# Nanobody edits against a Lamiales proteinase inhibitor

The target was a proteinase inhibitor from Lamiales.

Target sequence: MSEPTWLPYPPCASSICMSSECCGLGKYETIWPGLLGKAAEEARAVILKGNPHVGVVIVPKDGGITDDFCCNRVWVFVDENNRVRRVPKVG

Starting nanobody, numbered sequentially rather than by an antibody scheme: QLQLVESGGGLVQAGGSLRLSCTASGSIGDSGWFRQGPGKEREFVAYIYVARRKTYYADSVKGRFTISRDNAKNTLYLQMNSLKSEDTAVYYCAAEDLERDIYDAVWGKGTRVTVSS

Co-folded model of the target and the binder:
Amino acid sequence: MSEPTWLPYPPCASSICMSSECCGLGKYETIWPGLLGKAAEEARAVILKGNPHVGVVIVPKDGGITDDFCCNRVWVFVDENNRVRRVPKVG
Amino acid sequence: QLQLVESGGGLVQAGGSLRLSCTASGSIGDSGWFRQGPGKEREFVAYIYVARRKTYYADSVKGRFTISRDNAKNTLYLQMNSLKSEDTAVYYCAAEDLERDIYDAVWGKGTRVTVSS
């Protein structure tokens, strides 16, 4: 397989990269199981350290998300106590 | 409501082995094991990312613990070998409920593992 012809972390409109496998050619973390139950700001710091090409979007308990996939985005779902309630992943 | 029940904990000598089971009342997605030692915060042990068929381990357990699952039985396993006193903890399973939209991880009640020297 040749190298991808898109940017390493394509935005949400990329039809070529629809999963975390092609995000940055596997160079950086794309899933953070150790953050389940951690405070949201701790989670943000760890994610940004592990992958310098993503932004973190905090989703409150009653918040929604968009129906797309972005290599440069990590949704961090939190509970009423601002603690991570789902393992964060690029998407 | 999805329920998770851990079993298989107990007292074991250092260097020994133990296999934990987590039986789910329904279909689960990404799932894993966590533990809480005396006076410590809960920490990640092992996790399965189903979409990528990948497993992840905390550095402290790599090479000693193996996570696996049996989808037909809705059961998650943790095989723990070469146990050390620092592995003493209550072990919890956690899983994503596949029958709900966006939701909290569901946790089991835990099973106690004590490793004696």

All structures and binding effects described here were computed, and none has been tested by experiment.

## The Glu21 edge and the Ile65–Phe77 patch

Round 1 made the edit R52A. The binder's Arg52 had hydrogen-bonded to target Ser20 and rested against Glu21 next to it. The bottom line on R52A was improved predicted binding, and the variant became the reference, the design to beat. Ala52 only grazed target Glu21, and binder Asp104 stopped packing against target Arg85, though their salt bridge survived. Lost contacts do not explain a gain; perhaps holding a long, flexible arginine at this edge cost more than it returned.

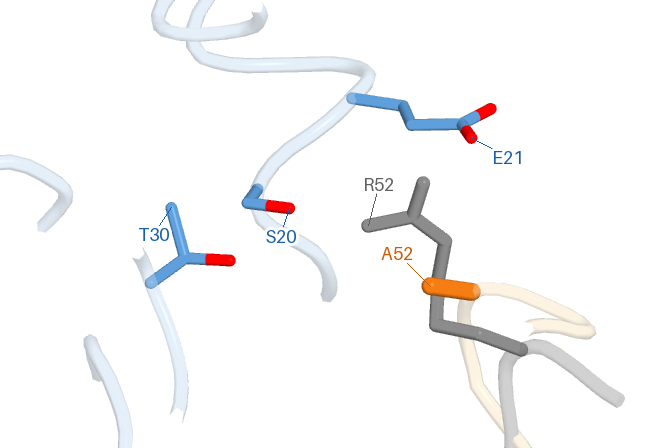
R52A beside target Ser20, Glu21 and Thr30, with the old side chain in gray, the new one in orange and target residues in blue. Each close-up shows one of several predicted models, with close polar atoms joined by dashes; the text follows the consensus of the predictions, so the two can differ.

Round 2 tried Y49D+Y103L. In the binder, Tyr49 had lain against target Ile31, while Tyr103 covered a hydrophobic patch formed by target Ile65 and Phe77. Against the reference, the pair was predicted to lose on binding, and it was dropped. Asp49 still met Ile31, whereas Leu103 kept Phe77 but traded Ile65 for target Arg85 and Arg86. Either the partly uncovered patch or a carboxylate against an isoleucine could have been responsible.

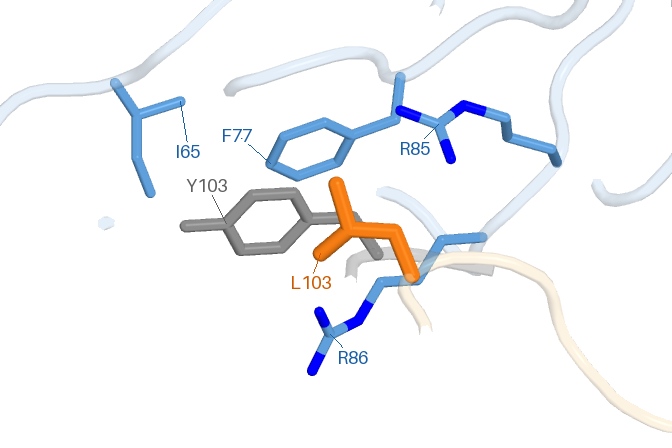
Y103L with target Ile65, Phe77, Arg85 and Arg86.

Round 3 combined K54G+Y103M+D104Y. Binder Lys54 and Asp104 had formed salt bridges with target Glu21 and Arg85, respectively, and Tyr103 sat on its patch. The variant's modelled grip on the target loosened, so the reference stood. Met103 reached both target Ile65 and Phe77, but Gly54 had no stable contact and Tyr104 merely leaned on Arg85. Giving up both charge pairs was a plausible cost, although the missing ring at 103 may have mattered too.

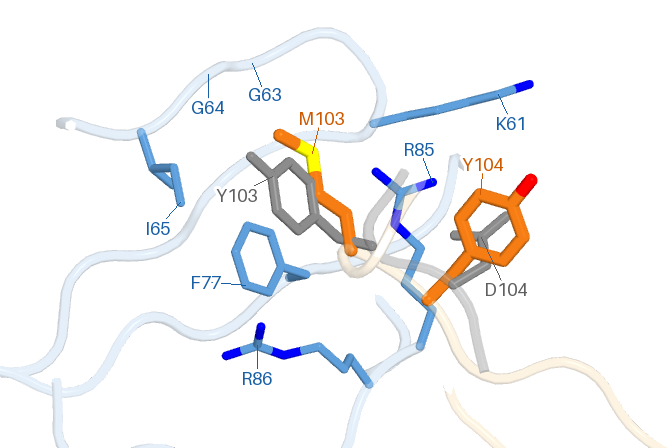
Y103M+D104Y with target residues including Ile65, Phe77, Arg85 and Arg86.

## The target's Arg85–Val87 loop

Round 4 introduced D104E+A105Q. Binder Asp104 had paired with the charge of target Arg85, while Ala105 touched target Leu36 and shared a main-chain hydrogen bond with Arg85. Swapped into the reference, these edits boosted predicted binding, and both were carried forward with R52A.

Glu104 kept the salt bridge and also lay along Arg85. Gln105 preserved the alanine's contacts, extended over target Arg86 and Val87, and hydrogen-bonded to the Val87 backbone. The longer side chains probably reached more of this loop without disturbing the main-chain pairing, though neither edit was tested alone.

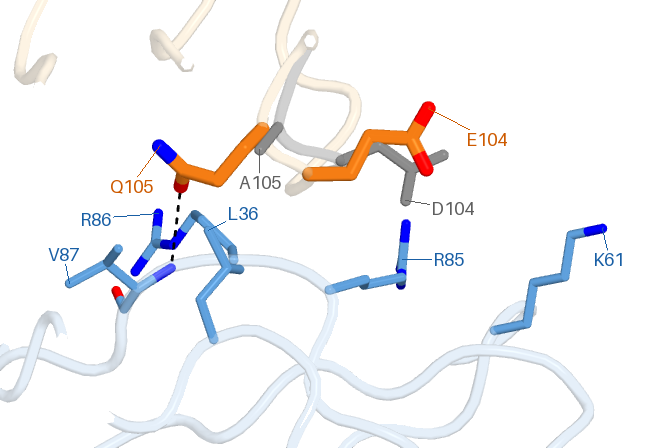
D104E+A105Q with target Leu36, Lys61, Arg85, Arg86 and Val87.

Round 5 tested Y49F+Y103S+Q105R. In the new reference, binder Tyr49 hydrogen-bonded to target Ser20 and nestled among Ser20, Ile31 and Lys89. Binder Tyr103 held its patch, with a backbone hydrogen bond to target Arg85, and Gln105 lay along the loop. In this binder, the edits sharply reduced predicted binding and were discarded. No reliable binding mode emerged, so there were no new contacts to read. On chemical grounds, serine was probably too small for the patch, and Arg105 may have been repelled by the loop's arginines.

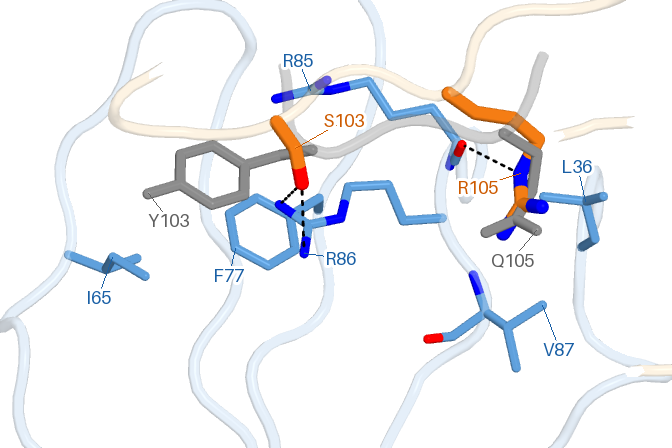
Y103S+Q105R with target Leu36, Ile65, Phe77 and Arg85 through Val87.

## Binder positions 52 and 102

Round 6 paired A52H+I102W. Binder Ala52 had only brushed target Glu21, and Ile102 had used its backbone to hydrogen-bond to target Arg85. The computed result was weaker binding, and neither edit was kept. His52 hydrogen-bonded to target Ser20 and the Glu21 backbone and packed against both residues. Trp102 reached target Ile65 and Phe77, with its backbone now bonded to Arg86. Elsewhere, binder Tyr49 lost its packing against Ser20, as did binder Glu96 against Arg86. The bulky newcomers may have made their contacts at the expense of the surrounding fit.

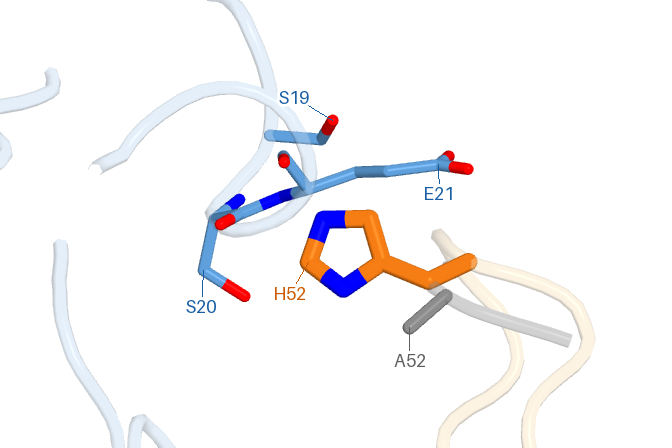
A52H with target Ser19, Ser20 and Glu21.

Round 7 applied A52R+I102W+E104Y, changing the same two residues along with Glu104, the salt-bridge partner of target Arg85. The prediction came down to poorer binding, leaving the reference in place. Arg52 lay against target Ser20 and Glu21, Trp102 against Arg86, and Tyr104 against Arg85 without a charge pair. Binder Glu96 again came off Arg86, and Gln105 lost its main-chain bond to Arg85. This fitted a preference for a small residue at 52, but Trp102 was common to rounds 6 and 7 and could equally have been at fault.

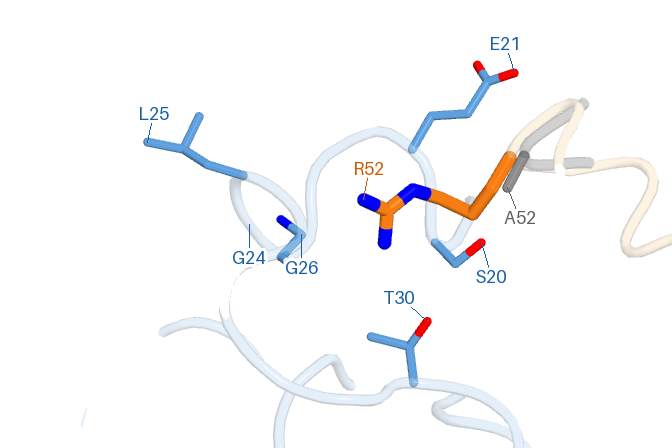
A52R with target residues including Ser20, Glu21 and Thr30.

## The Ile31–Pro33 surface and the neighbouring loop

Round 8 made Y47L+I102Y+Q105D. Binder Tyr47 had spanned target Ile31, Pro33 and Val87, while Ile102 and Gln105 were hydrogen-bonded to the target's Arg85–Val87 loop. The variant was expected to lose heavily to the reference on binding and was set aside. It could not be placed on the target with confidence. Removing the ring at 47 while shortening the side chain at 105 may have weakened two adjoining footholds around Val87.

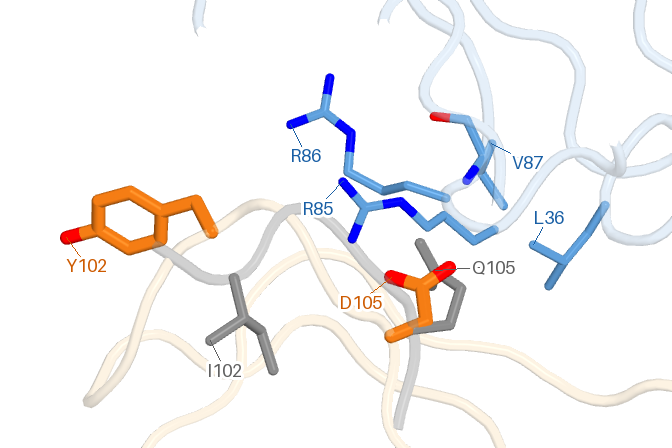
I102Y+Q105D laid onto the earlier design's pose, with target Leu36, Arg85, Arg86 and Val87.

Round 9 tried Y47V+I102E+E104S, replacing that same spanning tyrosine and two binder residues that had engaged target Arg85. The predicted grip loosened greatly, and the edits went no further. Again the placement was too uncertain to interpret. Valine probably could not cover the surface that tyrosine had, and serine offered Arg85 no charge, but the individual costs could not be separated.

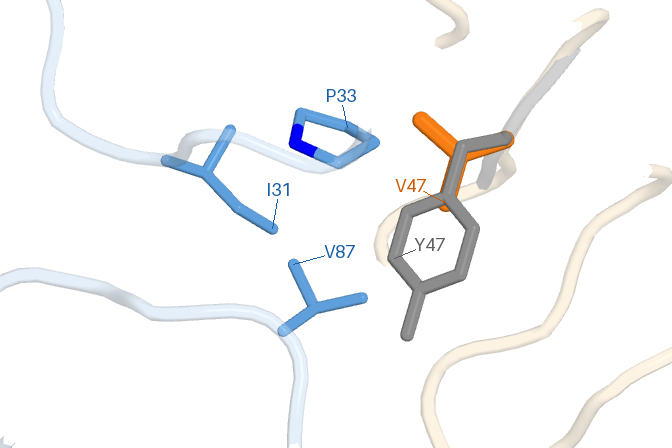
Y47V laid onto the earlier design's pose, with target Ile31, Pro33 and Val87.

Round 10 examined Y56N+Y103I. Binder Tyr56 had rested on target Ile31, and Tyr103 on target Ile65 and Phe77. Put into the reference, the pair severely impaired modelled binding and was rejected. Asn56 only skimmed target Ile31 and Pro33, and Ile103 left the patch for target Arg86. Target Arg85 also lost its packing with binder Glu104 and its main-chain bond with Gln105. Stripping aromatic cover from two separate hydrophobic surfaces probably accounted for the size of the drop.

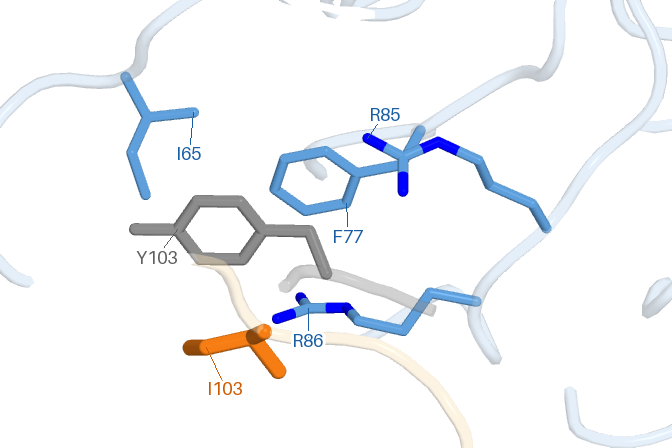
Y103I with target Ile65, Phe77, Arg85 and Arg86.

Round 11 made the single edit Y47W, at the tyrosine that bridged target Ile31, Pro33 and Val87. In this binder, tryptophan reduced predicted binding, so Tyr47 stayed. Trp47 retained Pro33 and Val87 but missed Ile31. Binder Glu96 no longer packed against target Arg86, and Gln105 lost its bond to the Val87 backbone. Because this edit stood alone, it suggested that being aromatic was not enough at 47: the larger indole seemed to fit less well and unsettle its neighbours.

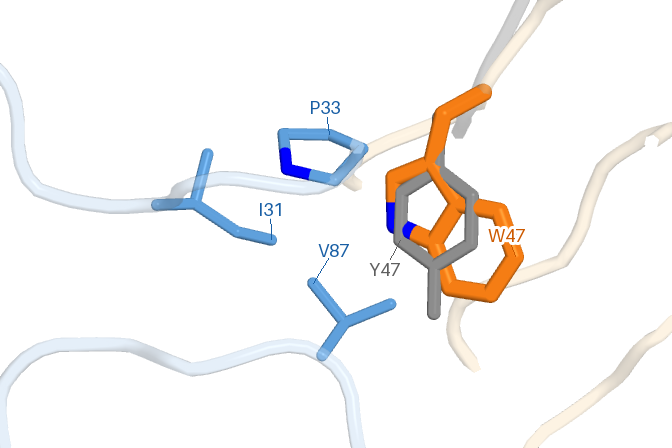
Y47W with target Ile31, Pro33 and Val87.

Round 12 combined A51P+E104W. Binder Ala51 had made glancing contact with target Ser19 and Glu21, and Glu104 had both packed and paired with target Arg85. Computed binding was essentially unaltered, and the reference was retained. Pro51 settled against Ser19, while Trp104 found no lasting partner and Gln105 lost both hydrogen bonds to the loop.

Elsewhere, binder Lys54 gained a salt bridge to target Glu21, binder Asp30 packed against target Lys89, and binder Tyr49 exchanged its packing on target Ser20 for a bond to that residue's backbone. The gains may have offset the losses, and in this setting the salt bridge at 104 appeared dispensable.

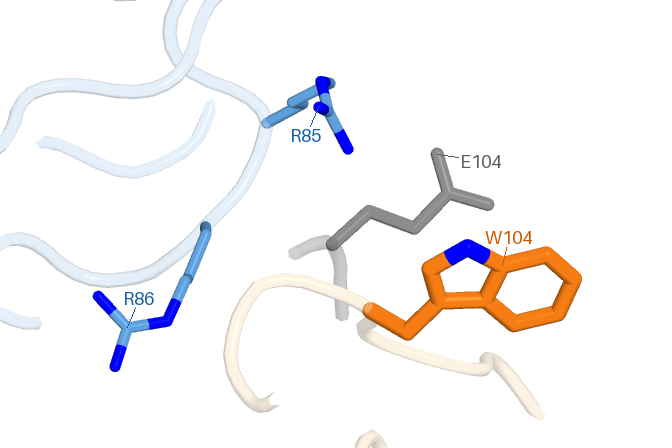
E104W with target Arg85 and Arg86.

Round 13 replaced three binder tyrosines through Y47P+Y49D+Y103V. Tyr47 had covered target Ile31, Pro33 and Val87; Tyr49 had met target Ser20, Ile31 and Lys89; and Tyr103 had occupied the Ile65–Phe77 patch. The upshot was far poorer predicted binding, and nothing was kept. The modelling gave no trustworthy complex. Losing so much aromatic surface was a likely cause, and proline, which lacks a backbone NH, may also have distorted the framework strand.

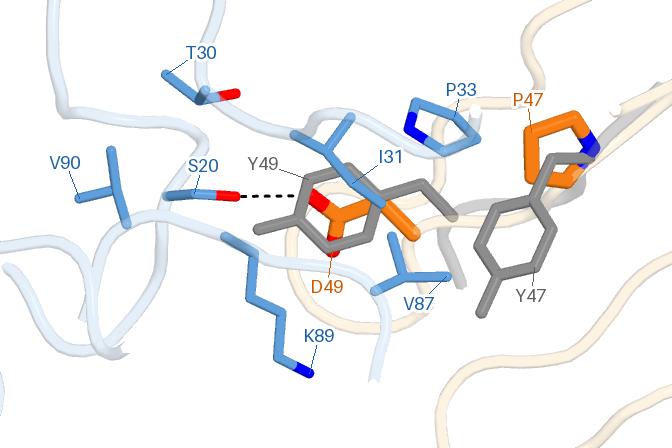
Y47P+Y49D with target residues including Ser20, Ile31, Pro33, Val87 and Lys89.

## The polar rim around Ser20, Glu21 and Thr30

Round 14 tested K54R alone. In the current reference, binder Lys54 had no persistent contact with the target. The variant was predicted to tie with the reference on binding and was not adopted. Arg54 just reached target Gly26, and an exchange that kept the charge while adding so little contact had no evident way to help.

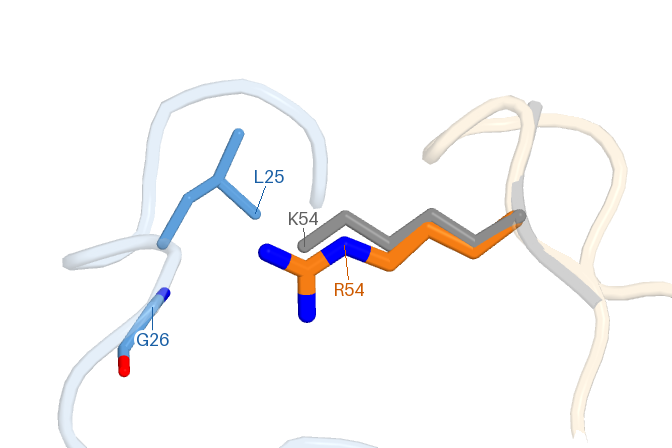
K54R with target Leu25 and Gly26.

Round 15 brought together A51D+E96D+Y103A. Binder Ala51 had brushed target Ser19 and Glu21, binder Glu96 had lain against target Arg86 while pairing with Lys89, and Tyr103 had covered its patch. The variant's computed hold on the target slackened, and the reference remained. Asp51 sat near the like charge of Glu21, Asp96 kept only the Lys89 salt bridge, and Ala103 touched only target Phe77. Binder Tyr49 picked up contact with Glu21 and a hydrogen bond to target Thr30, but Gln105 lost its main-chain bond to target Arg85. The diminished cover at 103 was a likely contributor, possibly with some repulsion at 51.

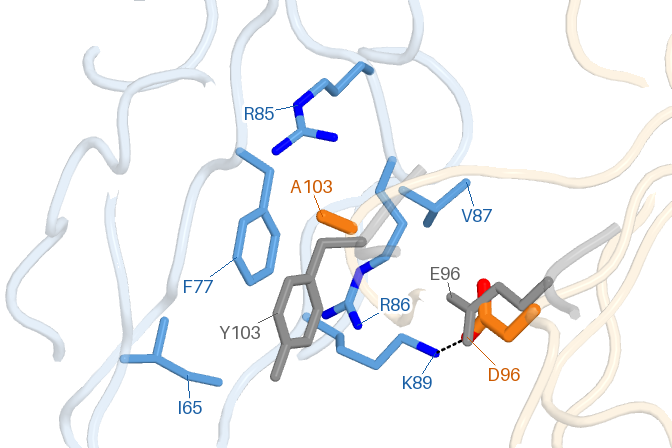
E96D+Y103A with target residues including Ile65, Phe77, Arg86 and Lys89.

Round 16 made Y49E+A51S+K54R. Binder Tyr49 had hydrogen-bonded to target Ser20 and packed against Ser20, Ile31 and Lys89, whereas Ala51 hardly reached the target and Lys54 had no steady partner. Introduced into the reference, the edits strengthened predicted binding, and this variant became the new reference.

Ser51 hydrogen-bonded to target Glu21. Arg54 lay against Glu21 and bonded to target Thr30 and the Ser20 backbone. Among unedited binder residues, Arg53 gained a salt bridge to Glu21 and Tyr56 reached target Pro33, while Glu96 lost its packing against target Arg86. Glu49 itself sat close to the like charge of Glu21, so its contacts offered no explanation. The new polar network probably outweighed that repulsion. Since K54R alone had made no clear difference, any benefit from the arginine apparently depended on the accompanying edits.

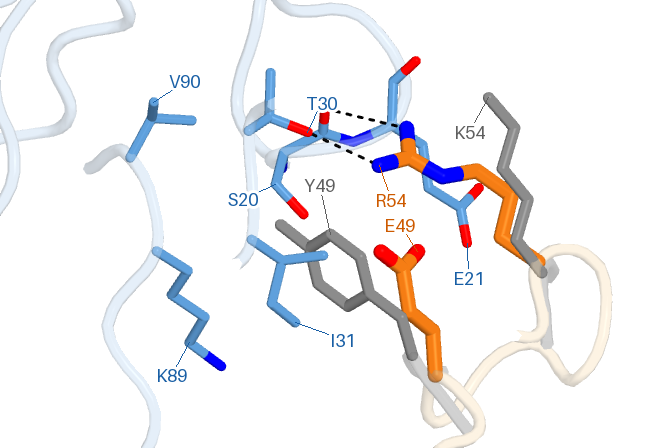
Y49E+K54R with target residues including Ser20, Glu21, Thr30, Ile31 and Lys89.

## The whole interface

The best design overall came from round 16 and carried Y49E+A51S+R52A+K54R+D104E+A105Q. It was predicted to bind far better than the starting nanobody, and its interface was modelled with confidence.

Final sequence: QLQLVESGGGLVQAGGSLRLSCTASGSIGDSGWFRQGPGKEREFVAYIEVSARRTYYADSVKGRFTISRDNAKNTLYLQMNSLKSEDTAVYYCAAEDLERDIYEQVWGKGTRVTVSS

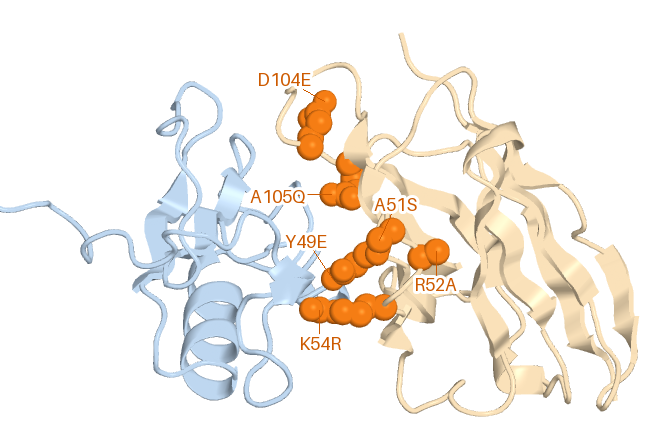
The whole final complex, with the target in pale blue, the binder in pale orange and side chains that differ from the start as orange spheres.

The predictions favored aromatic cover on the target's hydrophobic surfaces: binder Tyr47 across target Ile31, Pro33 and Val87, Tyr56 on Ile31 and Pro33, and Tyr103 on Ile65 and Phe77. Every variant lacking one of these tyrosines fared worse, although only position 47 was tested alone. Binder Phe34 and Trp107 on target Leu36, and Phe44 on target Pro33 and Gly34, completed this surface but were never varied.

Along the target's basic loop, the models favored binder Gln105 together with Glu104, supported by backbone hydrogen bonds from binder positions 102, 103 and 105 to target Arg85. Acidic residues at binder positions 30 and 96 paired with target Lys89. Around target Glu21, the preferred arrangement was a small residue at binder position 52 among hydrogen-bond donors and positive charges at 51, 53 and 54, a setting in which Tyr49 could be given up.

The predictions argued against tryptophan at 47 and against combinations that removed the rings at 47, 56 or 103, put bulk at 52 and 102, or placed a charge at 105. They favored adding polar contacts at the rim while leaving the aromatic core and the main-chain pairing with target Arg85 intact.